# Reading a nanobody interface with polyprenyl synthetase

The target is a polyprenyl synthetase from Pseudomonadaceae, possibly a single domain of the protein. The binding site lies on helices and mixes hydrophobic, aromatic and charged side chains.

Target sequence: MQVYARAIGLAFQVQDDILDVESDTATLGKRQGADIARDKPTYPALLGLEAAKHYALELRDQALQALSPFDAAAEPLRQLARYIVERRH

Starting nanobody: QVQLQESGGGLVQAGGSLRLSCAASGSTSGIVGMGWYRQAPGKQREFVAISFTRSTVYAGSVKGRFTISRDNAKNTVYLQMNSLEPEDTAVYYCNVMTLYGDYWGQGTQVTVSA

The predicted pose of the binder on its target:
């Protein structure tokens, strides 16, 4: 489960960064009150947008692989991994 | 911790070729991607190429000229640089992305003379 949690956390971070680049609406609504500048690069800034998307998919695959020893009881966790990289908000 | 050993840089004439190597050692079980960045004097570090398990991505400026490859048994990534131009002159940094942190090499100088 530790590998799953790591991969999911990174995938979520990478996908959030991608969505911020691709969507002004989410940025506009959130940035007014909490838009404190942070001096660290986003994954799209570090990798470029194309490579950041591939990284998110790679992290999804790492999360799914970590769940391969488990049965259908882990299916909600598998669905979460897929949802993170497919979500648009 | 992951330790990175870069090699293969140097001086080459325009149109020439170089092959960079980067070997990862230490806690390598969590490696997700291995790639290359470069930084020319007075410029920001820029992405060059990265290899993931099932995909590779190149910066547009090097596509068709550079080829990234890996030897997973040695945890080593290579960058074959062909048709080098003076604009490719930079310090080239190995980057290894893992589930537990991202690691950078010390850099290797590539100089392309006209």
């Amino acid at each position: 489960m530790q590998v799953y949690a790591r991969a999911i956390g990174l995938a979520f971070q990478v996908q959030d960064d991608i969505l911020d680049v691709e969507s002004d609406t989410a940025t506009l609504g959130k940035r007014q009150g909490a838009d404190i500048a942070r001096d660290k690069p986003t994954y799209p800034a570090l990798l470029g947008l194309e490579a950041a998307k591939h990284y998110a998919l790679e992290l999804r695959d790492q999360a799914l692989q970590a769940l391969s020893p488990f049965d259908a009881a882990a299916e909600p966790l598998r669905q979460l991994a897929r949802y993170i990289v497919e979500r648009r908000h | 911790q992951v330790q990175l050993q870069e090699s293969g840089g140097g001086l080459v004439q325009a149109g020439g070729s170089l092959r960079l190597s980067c070997a990862a050692s230490g806690s390598t079980s969590g490696i997700v991607g291995m790639g290359w960045y470069r930084q020319a004097p007075g410029k920001q570090r820029e992405f060059v190429a990265i290899s993931f398990t099932r995909s590779t991505v190149y910066a547009g400026s090097v596509k068709g000229r550079f080829t990234i490859s890996r030897d997973n048994a040695k945890n080593t990534v290579y960058l074959q640089m062909n048709s080098l131009e003076p604009e490719d002159t930079a310090v080239y940094y190995c980057n290894v992305m893992t589930l537990y942190g991202d690691y950078w090499g010390q850099g290797t100088q590539v100089t392309v003379s006209a």

Numbering runs sequentially along each chain, without an antibody scheme. All structures and outcomes here come from computation, not experiment.

At the start, the binder's CDR2 loop lies against target residues from Ala51 to Asp61, while CDR3 reaches Arg6, Ala7, Leu47 and Tyr55. Every mutation is made in the binder, and each variant is compared with the reference, the best design so far.

## Leucine 99 to glycine

Leu99, in CDR3, packs against target Ala7. With glycine in its place, predicted binding is weaker, and no reliable pose emerges. Glycine removes a hydrophobic side chain and loosens the backbone, either of which could unsettle the loop.

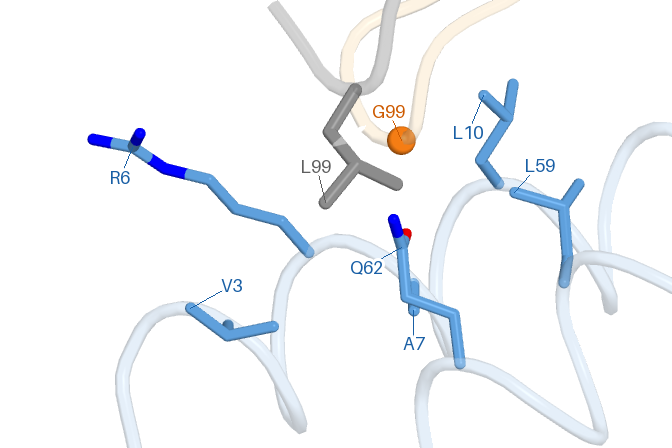
Leucine 99 to glycine near target Arg6, Ala7 and Leu10, with the old side chain gray, the new one orange and target residues blue. Here and below, any dashes link polar atoms that lie close in one sampled model; the description keeps to bonds found in a majority of the models.

## Threonine 98 to isoleucine

Thr98, also in CDR3, only grazes target Leu10 and Tyr55. Isoleucine brings a large predicted loss, and the binder's placement becomes uncertain. Such light contacts do not explain so large an effect.

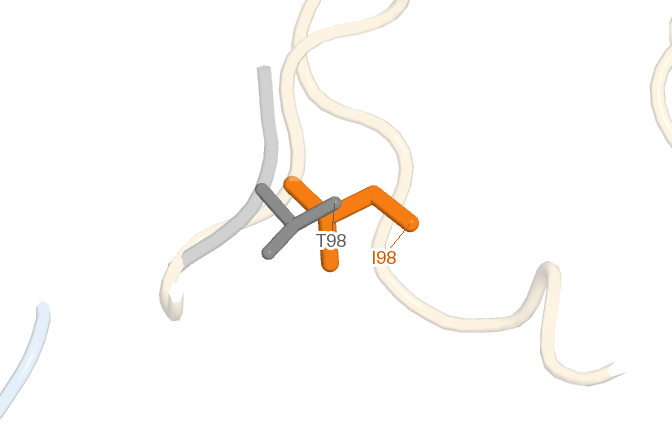
Threonine 98 to isoleucine, with no target residue near enough to be drawn.

## Phenylalanine 52 to isoleucine

Phe52, in CDR2, rests against target His54, Tyr55 and Glu58. The isoleucine variant comes out far behind in the prediction, with no dependable pose. A shorter, branched side chain probably cannot cover the surface that the flat ring spans.

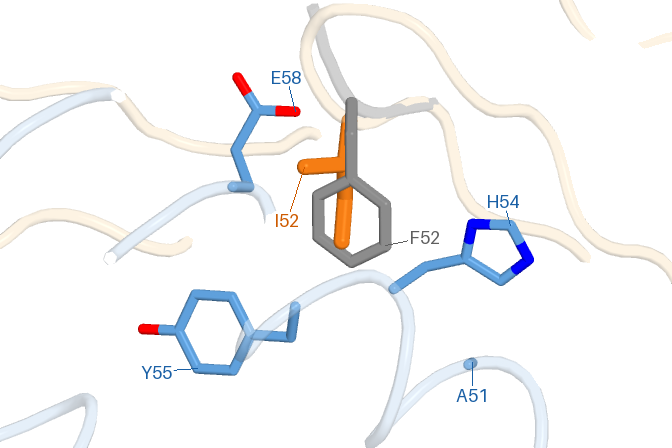
Phenylalanine 52 to isoleucine, overlaid on the reference pose beside target His54, Tyr55 and Glu58.

## Methionine 97 to leucine

Met97, in CDR3, packs against target Leu47 and Tyr55. Leucine is predicted to stabilize the complex, and this variant becomes the reference.

Leu97 keeps both contacts, and binder Asp102 gains a hydrogen bond to target Tyr43. Leucine is similarly hydrophobic but less flexible than methionine, so it may settle into the patch at less cost.

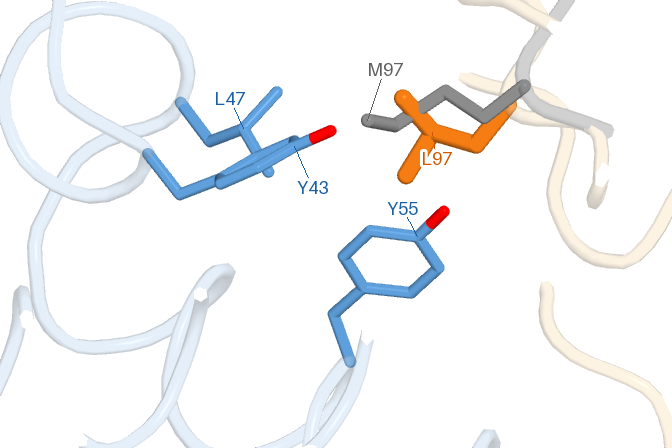
Methionine 97 to leucine, with target Tyr43, Leu47 and Tyr55.

## Threonine 53 to arginine

Thr53, in CDR2, hydrogen-bonds to target Glu58 through both its backbone and its side chain. Arginine strongly underperforms in silico and yields no trustworthy pose. A positive charge might seem a natural partner for glutamate, but the long side chain probably cannot reproduce threonine's close-range geometry.

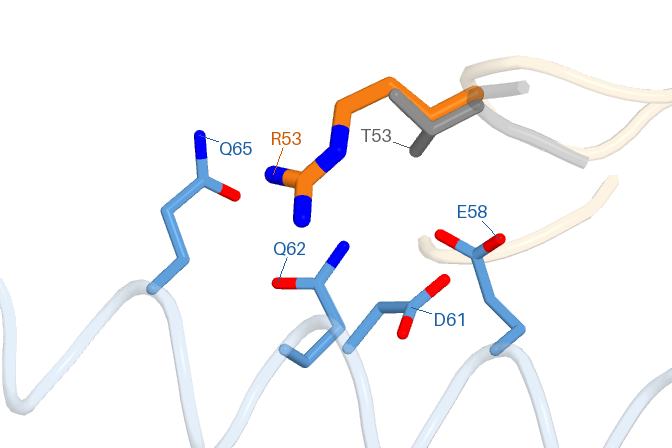
Threonine 53 to arginine, overlaid on the reference pose near target Glu58, Asp61 and Gln62.

## Isoleucine 50 to tryptophan

Ile50, in CDR2, makes only glancing contact with target Ala51. With tryptophan, predicted binding is much weaker and the docking is unresolved. A light contact need not mean spare room: the large ring may crowd the target or neighboring binder residues.

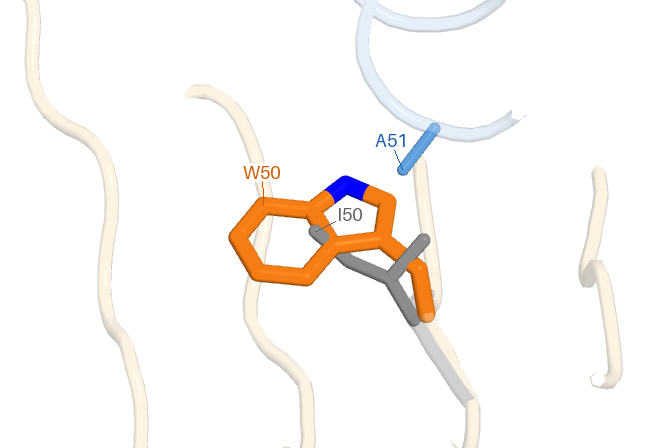
Isoleucine 50 to tryptophan, overlaid on the reference pose next to target Ala51.

## Aspartate 102 to glutamate

Asp102, in CDR3, hydrogen-bonds to target Tyr43. Glutamate gives a predicted gain and is carried forward alongside Leu97.

The bond to Tyr43 remains. In addition, the backbones of binder Thr98 and Gly101 now hydrogen-bond to target Tyr55, and binder Leu99 reaches target Gln62. The extra methylene may let the acid hold its partner while the rest of the loop sits more comfortably.

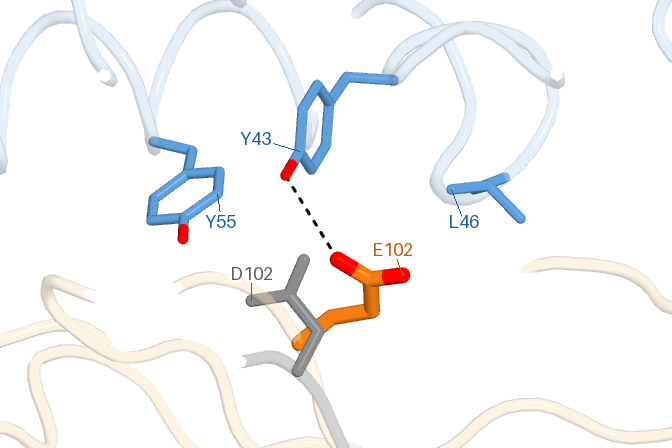
Aspartate 102 to glutamate, with target Tyr43, Leu46 and Tyr55.

## Phenylalanine 52 to leucine

In the reference, Phe52 still spans target His54, Tyr55 and Glu58. Leucine comes out behind in the prediction. It retains His54 and Glu58 but loses Tyr55, suggesting that hydrophobicity alone cannot replace the ring's reach.

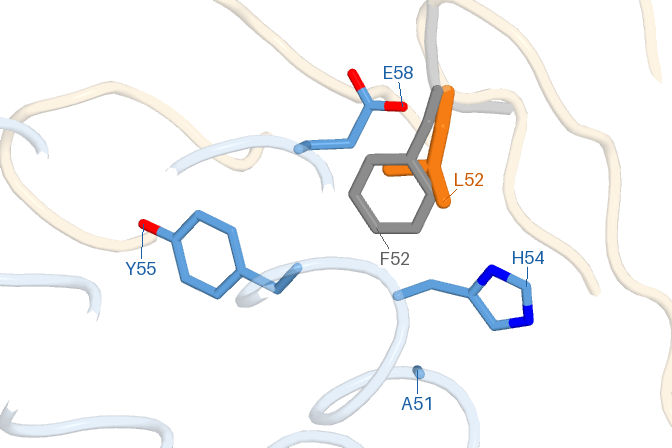
Phenylalanine 52 to leucine, facing target His54, Tyr55 and Glu58.

## Valine 57 to methionine and leucine 99 to isoleucine

Val57, in CDR2, now touches target Glu50 and His54, while Leu99 touches target Ala7 and Gln62. The double variant outperforms the reference in silico, and both mutations are kept.

Met57 adds target Ala51 to valine's contacts. Ile99 keeps Gln62 and trades Ala7 for target Arg6 and Leu59, while binder Glu102 now also packs against target Tyr43. Broader packing is a plausible reason, but neither mutation can be credited separately.

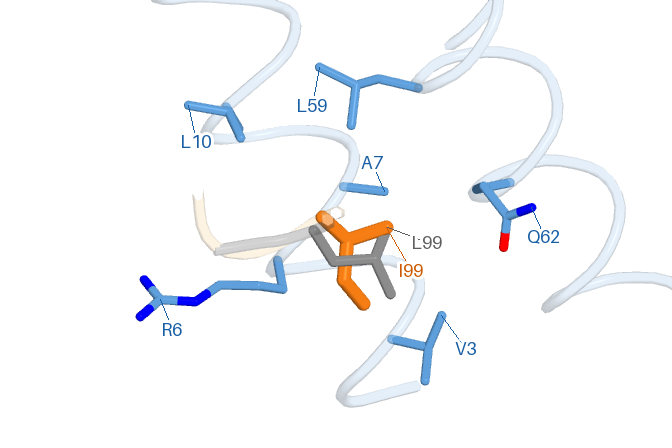
Leucine 99 to isoleucine, with target Arg6, Ala7, Leu59 and Gln62.

## Leucine 97 to tyrosine and glycine 101 to serine

Leu97 sits against target Leu47 and Tyr55, and the backbone of Gly101 hydrogen-bonds to that same tyrosine. Together the mutations are predicted to destabilize the complex severely, leaving no reliable pose. The new ring may be too bulky, or serine may hinder a backbone shape that glycine allows; the pair cannot distinguish these causes.

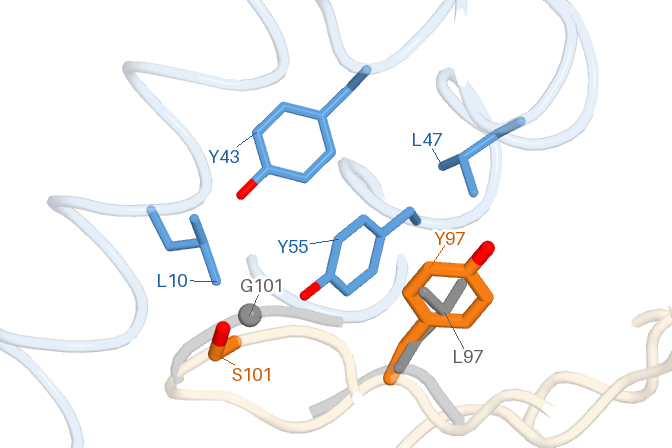
Leucine 97 to tyrosine and glycine 101 to serine, near target Tyr43, Leu47 and Tyr55.

## Leucine 97 to glycine and isoleucine 99 to valine

Leu97 covers target Leu47 and Tyr55, while Ile99 meets target Arg6, Leu59 and Gln62. The predicted loss is large, and the binder finds no well-defined position. Both mutations remove hydrophobic bulk, which probably weakens CDR3 packing, though their separate shares are unknown.

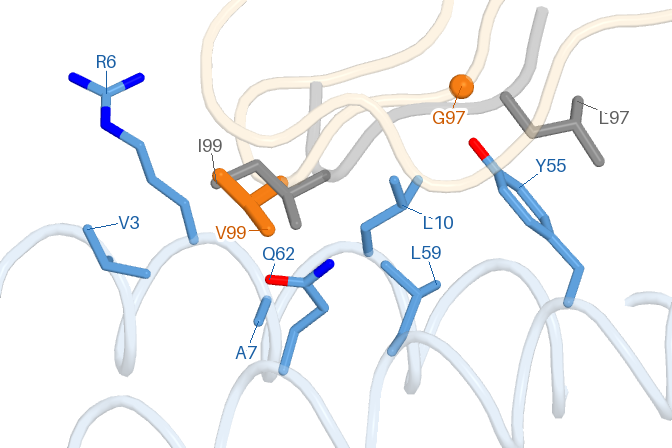
Leucine 97 to glycine and isoleucine 99 to valine, with target Arg6, Tyr55, Leu59 and Gln62.

## Phenylalanine 52 to histidine

Phe52 lies across target His54, Tyr55 and Glu58. Predicted binding is far weaker with histidine, and the pose is uncertain. Histidine is aromatic but smaller and more polar. Taken with isoleucine and leucine, this suggests that the site favors a ring that is both broad and nonpolar.

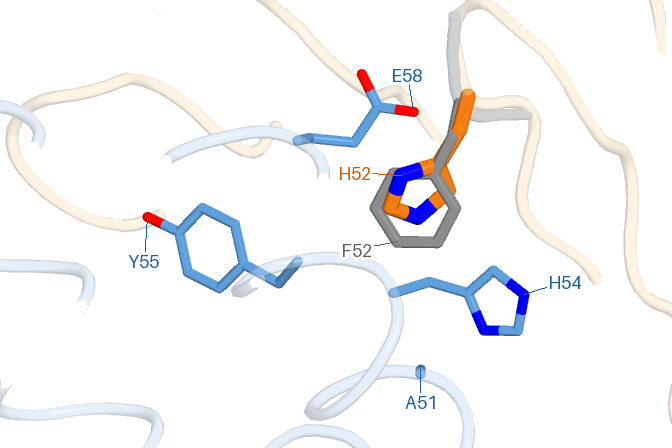
Phenylalanine 52 to histidine, overlaid on the reference pose by target His54, Tyr55 and Glu58.

## Leucine 97 to arginine

Leu97 offers a nonpolar surface to target Leu47 and Tyr55. Arginine falls far behind in the prediction.

Arg97 touches Tyr55 and hydrogen-bonds to the backbone of target Ala51, but gives up Leu47. Binder Glu102 loses its hold on target Tyr43, and a hydrogen bond from binder Arg45 to the backbone of target Leu46 disappears. The new bond apparently cannot pay for placing a long, charged group in a hydrophobic patch.

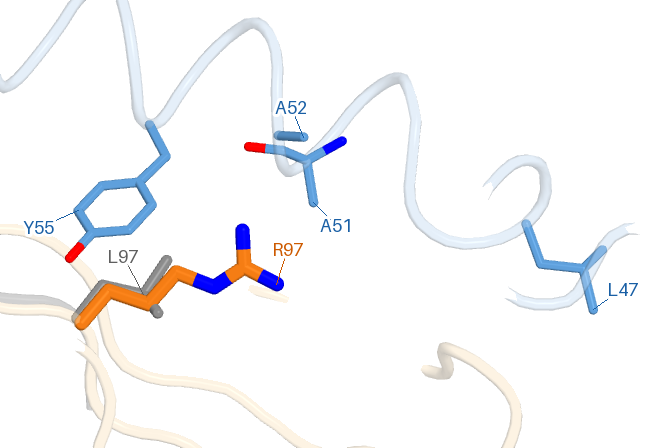
Leucine 97 to arginine, with target Leu47, Ala51 and Tyr55.

## Methionine 57 to arginine

Met57 stretches along target Glu50, Ala51 and His54. Arginine is predicted to destabilize the complex considerably.

Arg57 packs against His54 and hydrogen-bonds to it, but leaves Glu50 and Ala51 and forms no salt bridge. Binder Ile99 picks up target Val3, while binder Arg45 loses its bond to target Leu46. Nonpolar packing seems more useful here than charge, despite the nearby glutamate.

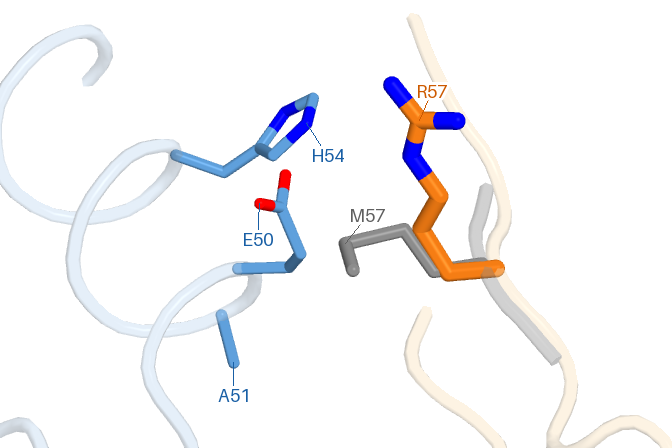
Methionine 57 to arginine, beside target Glu50, Ala51 and His54.

## Leucine 97 to phenylalanine and glycine 101 to aspartate

Both original residues meet target Tyr55, Leu97 by packing and Gly101 by a backbone hydrogen bond, and Leu97 also touches target Leu47. The variant underperforms by a wide margin in silico.

Those contacts survive, but Asp101 now hydrogen-bonds to target Tyr43, and binder Glu102 loses both its bond and its packing there. The neighboring acids may compete, or the ring may shift the loop; neither mutation is tested alone.

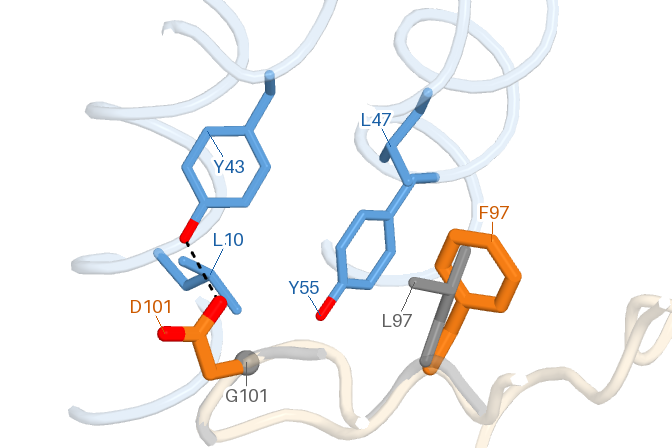
Leucine 97 to phenylalanine and glycine 101 to aspartate, with target Tyr43, Leu47 and Tyr55.

## Leucine 97 to valine

Leu97 bridges target Leu47 and Tyr55. With valine, predicted binding is weaker. Both contacts persist, so the explanation may lie in fit: valine is shorter and branches closer to the backbone.

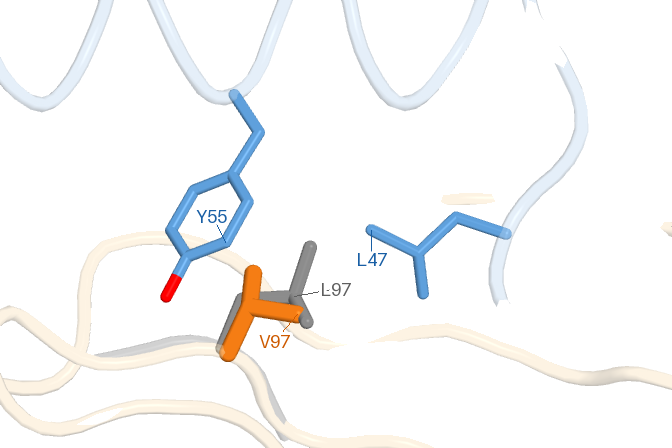
Leucine 97 to valine, next to target Leu47 and Tyr55.

## Leucine 97 to alanine

The starting point is again Leu97 against target Leu47 and Tyr55. Alanine produces a large predicted loss.

Ala97 reaches only Tyr55, and binder Glu102 loses its hydrogen bond to target Tyr43. Binder Ile99 gains target Val3 and Ala7, but this does not compensate. A methyl group is probably too small to fill the patch and support the loop.

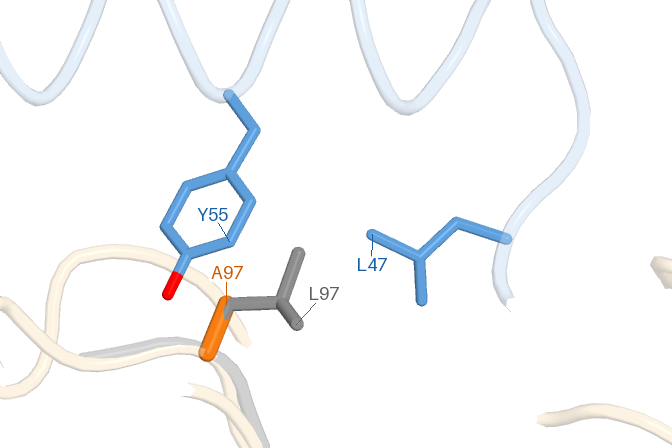
Leucine 97 to alanine, with target Leu47 and Tyr55.

## Threonine 98 to phenylalanine

Thr98 now hydrogen-bonds to target Tyr55 through its backbone. Phenylalanine comes out behind in the prediction.

The backbone bond survives, but the ring adds no contact of its own. Binder Ile99 gains target Val3, while binder Tyr100 loses target Arg6. As isoleucine also lost ground here, a small polar residue may suit the loop's shape better than a hydrophobic one.

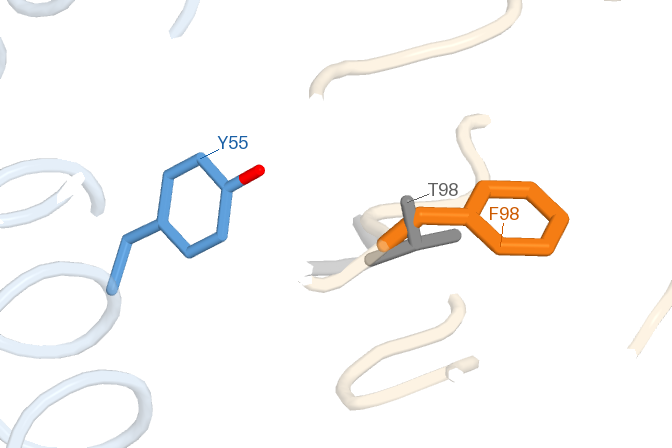
Threonine 98 to phenylalanine, near target Tyr55.

## Leucine 97 to isoleucine

Leu97, the partner of target Leu47 and Tyr55, is exchanged for its isomer. Predicted binding is much weaker.

Ile97 keeps both contacts, although binder Glu102 no longer packs against target Tyr43. Like valine, isoleucine branches next to the backbone, which may fit poorly here. The contacts do not explain why it fares worse than valine.

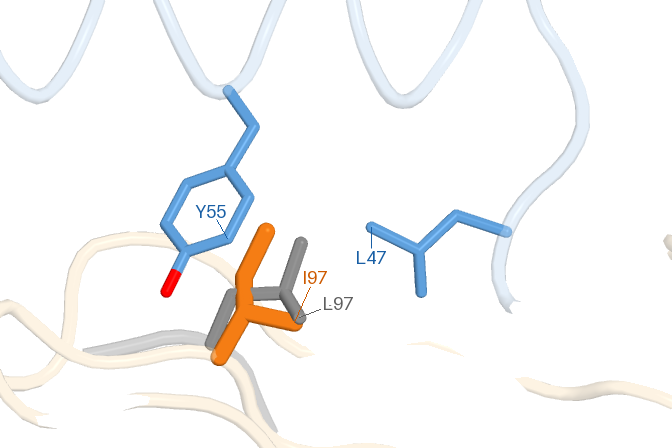
Leucine 97 to isoleucine, beside target Leu47 and Tyr55.

## The resulting design

The best design overall carries four mutations: valine 57 to methionine, methionine 97 to leucine, leucine 99 to isoleucine and aspartate 102 to glutamate. Its predicted binding is much stronger than that of the starting nanobody, and its interface is modelled with confidence.

Final nanobody: QVQLQESGGGLVQAGGSLRLSCAASGSTSGIVGMGWYRQAPGKQREFVAISFTRSTMYAGSVKGRFTISRDNAKNTVYLQMNSLEPEDTAVYYCNVLTIYGEYWGQGTQVTVSA

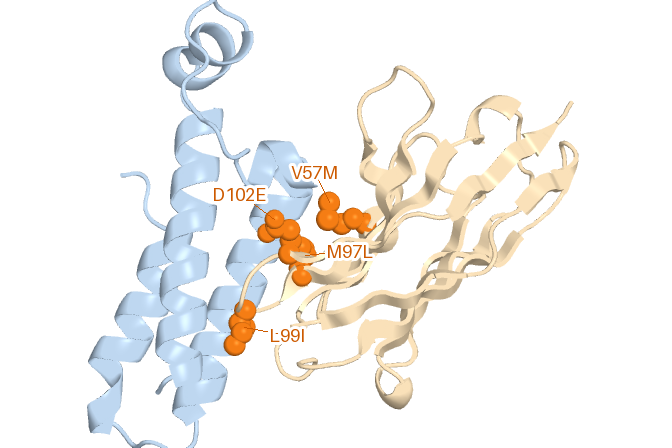
The whole final complex, with the target pale blue, the binder pale orange and side chains that differ from the start as orange spheres.

## What this target asks of a binder

Target Tyr55 is the hub of the modelled interface. Binder Val32, Phe52 and Leu97 pack against it, and the backbones of binder Thr98 and Gly101 hydrogen-bond to it. Target Leu47 anchors the neighboring hydrophobic patch, met by Leu97 and by framework Tyr37 and Trp104.

In CDR2, the predictions favor phenylalanine at 52 and threonine at 53, whose hydrogen bonds hold target Glu58. Binder Arg54 forms a salt bridge with target Asp61, though it is never varied. In CDR3, they favor leucine at 97, threonine at 98 and glutamate at 102, facing target Tyr43. Methionine at 57 and isoleucine at 99, both nonpolar, are favored as a pair. Glycine at 101 is the cautious choice, since it is only replaced alongside another mutation.

The predictions argue against arginine at 53, 57 or 97, tryptophan at 50, larger hydrophobic residues at 98, and smaller side chains at 52. They also disfavor stripping the side chain from 99, and shrinking 97 or branching it next to the backbone. Overall, they favor closely fitted nonpolar side chains that preserve the hydrogen bonds around them.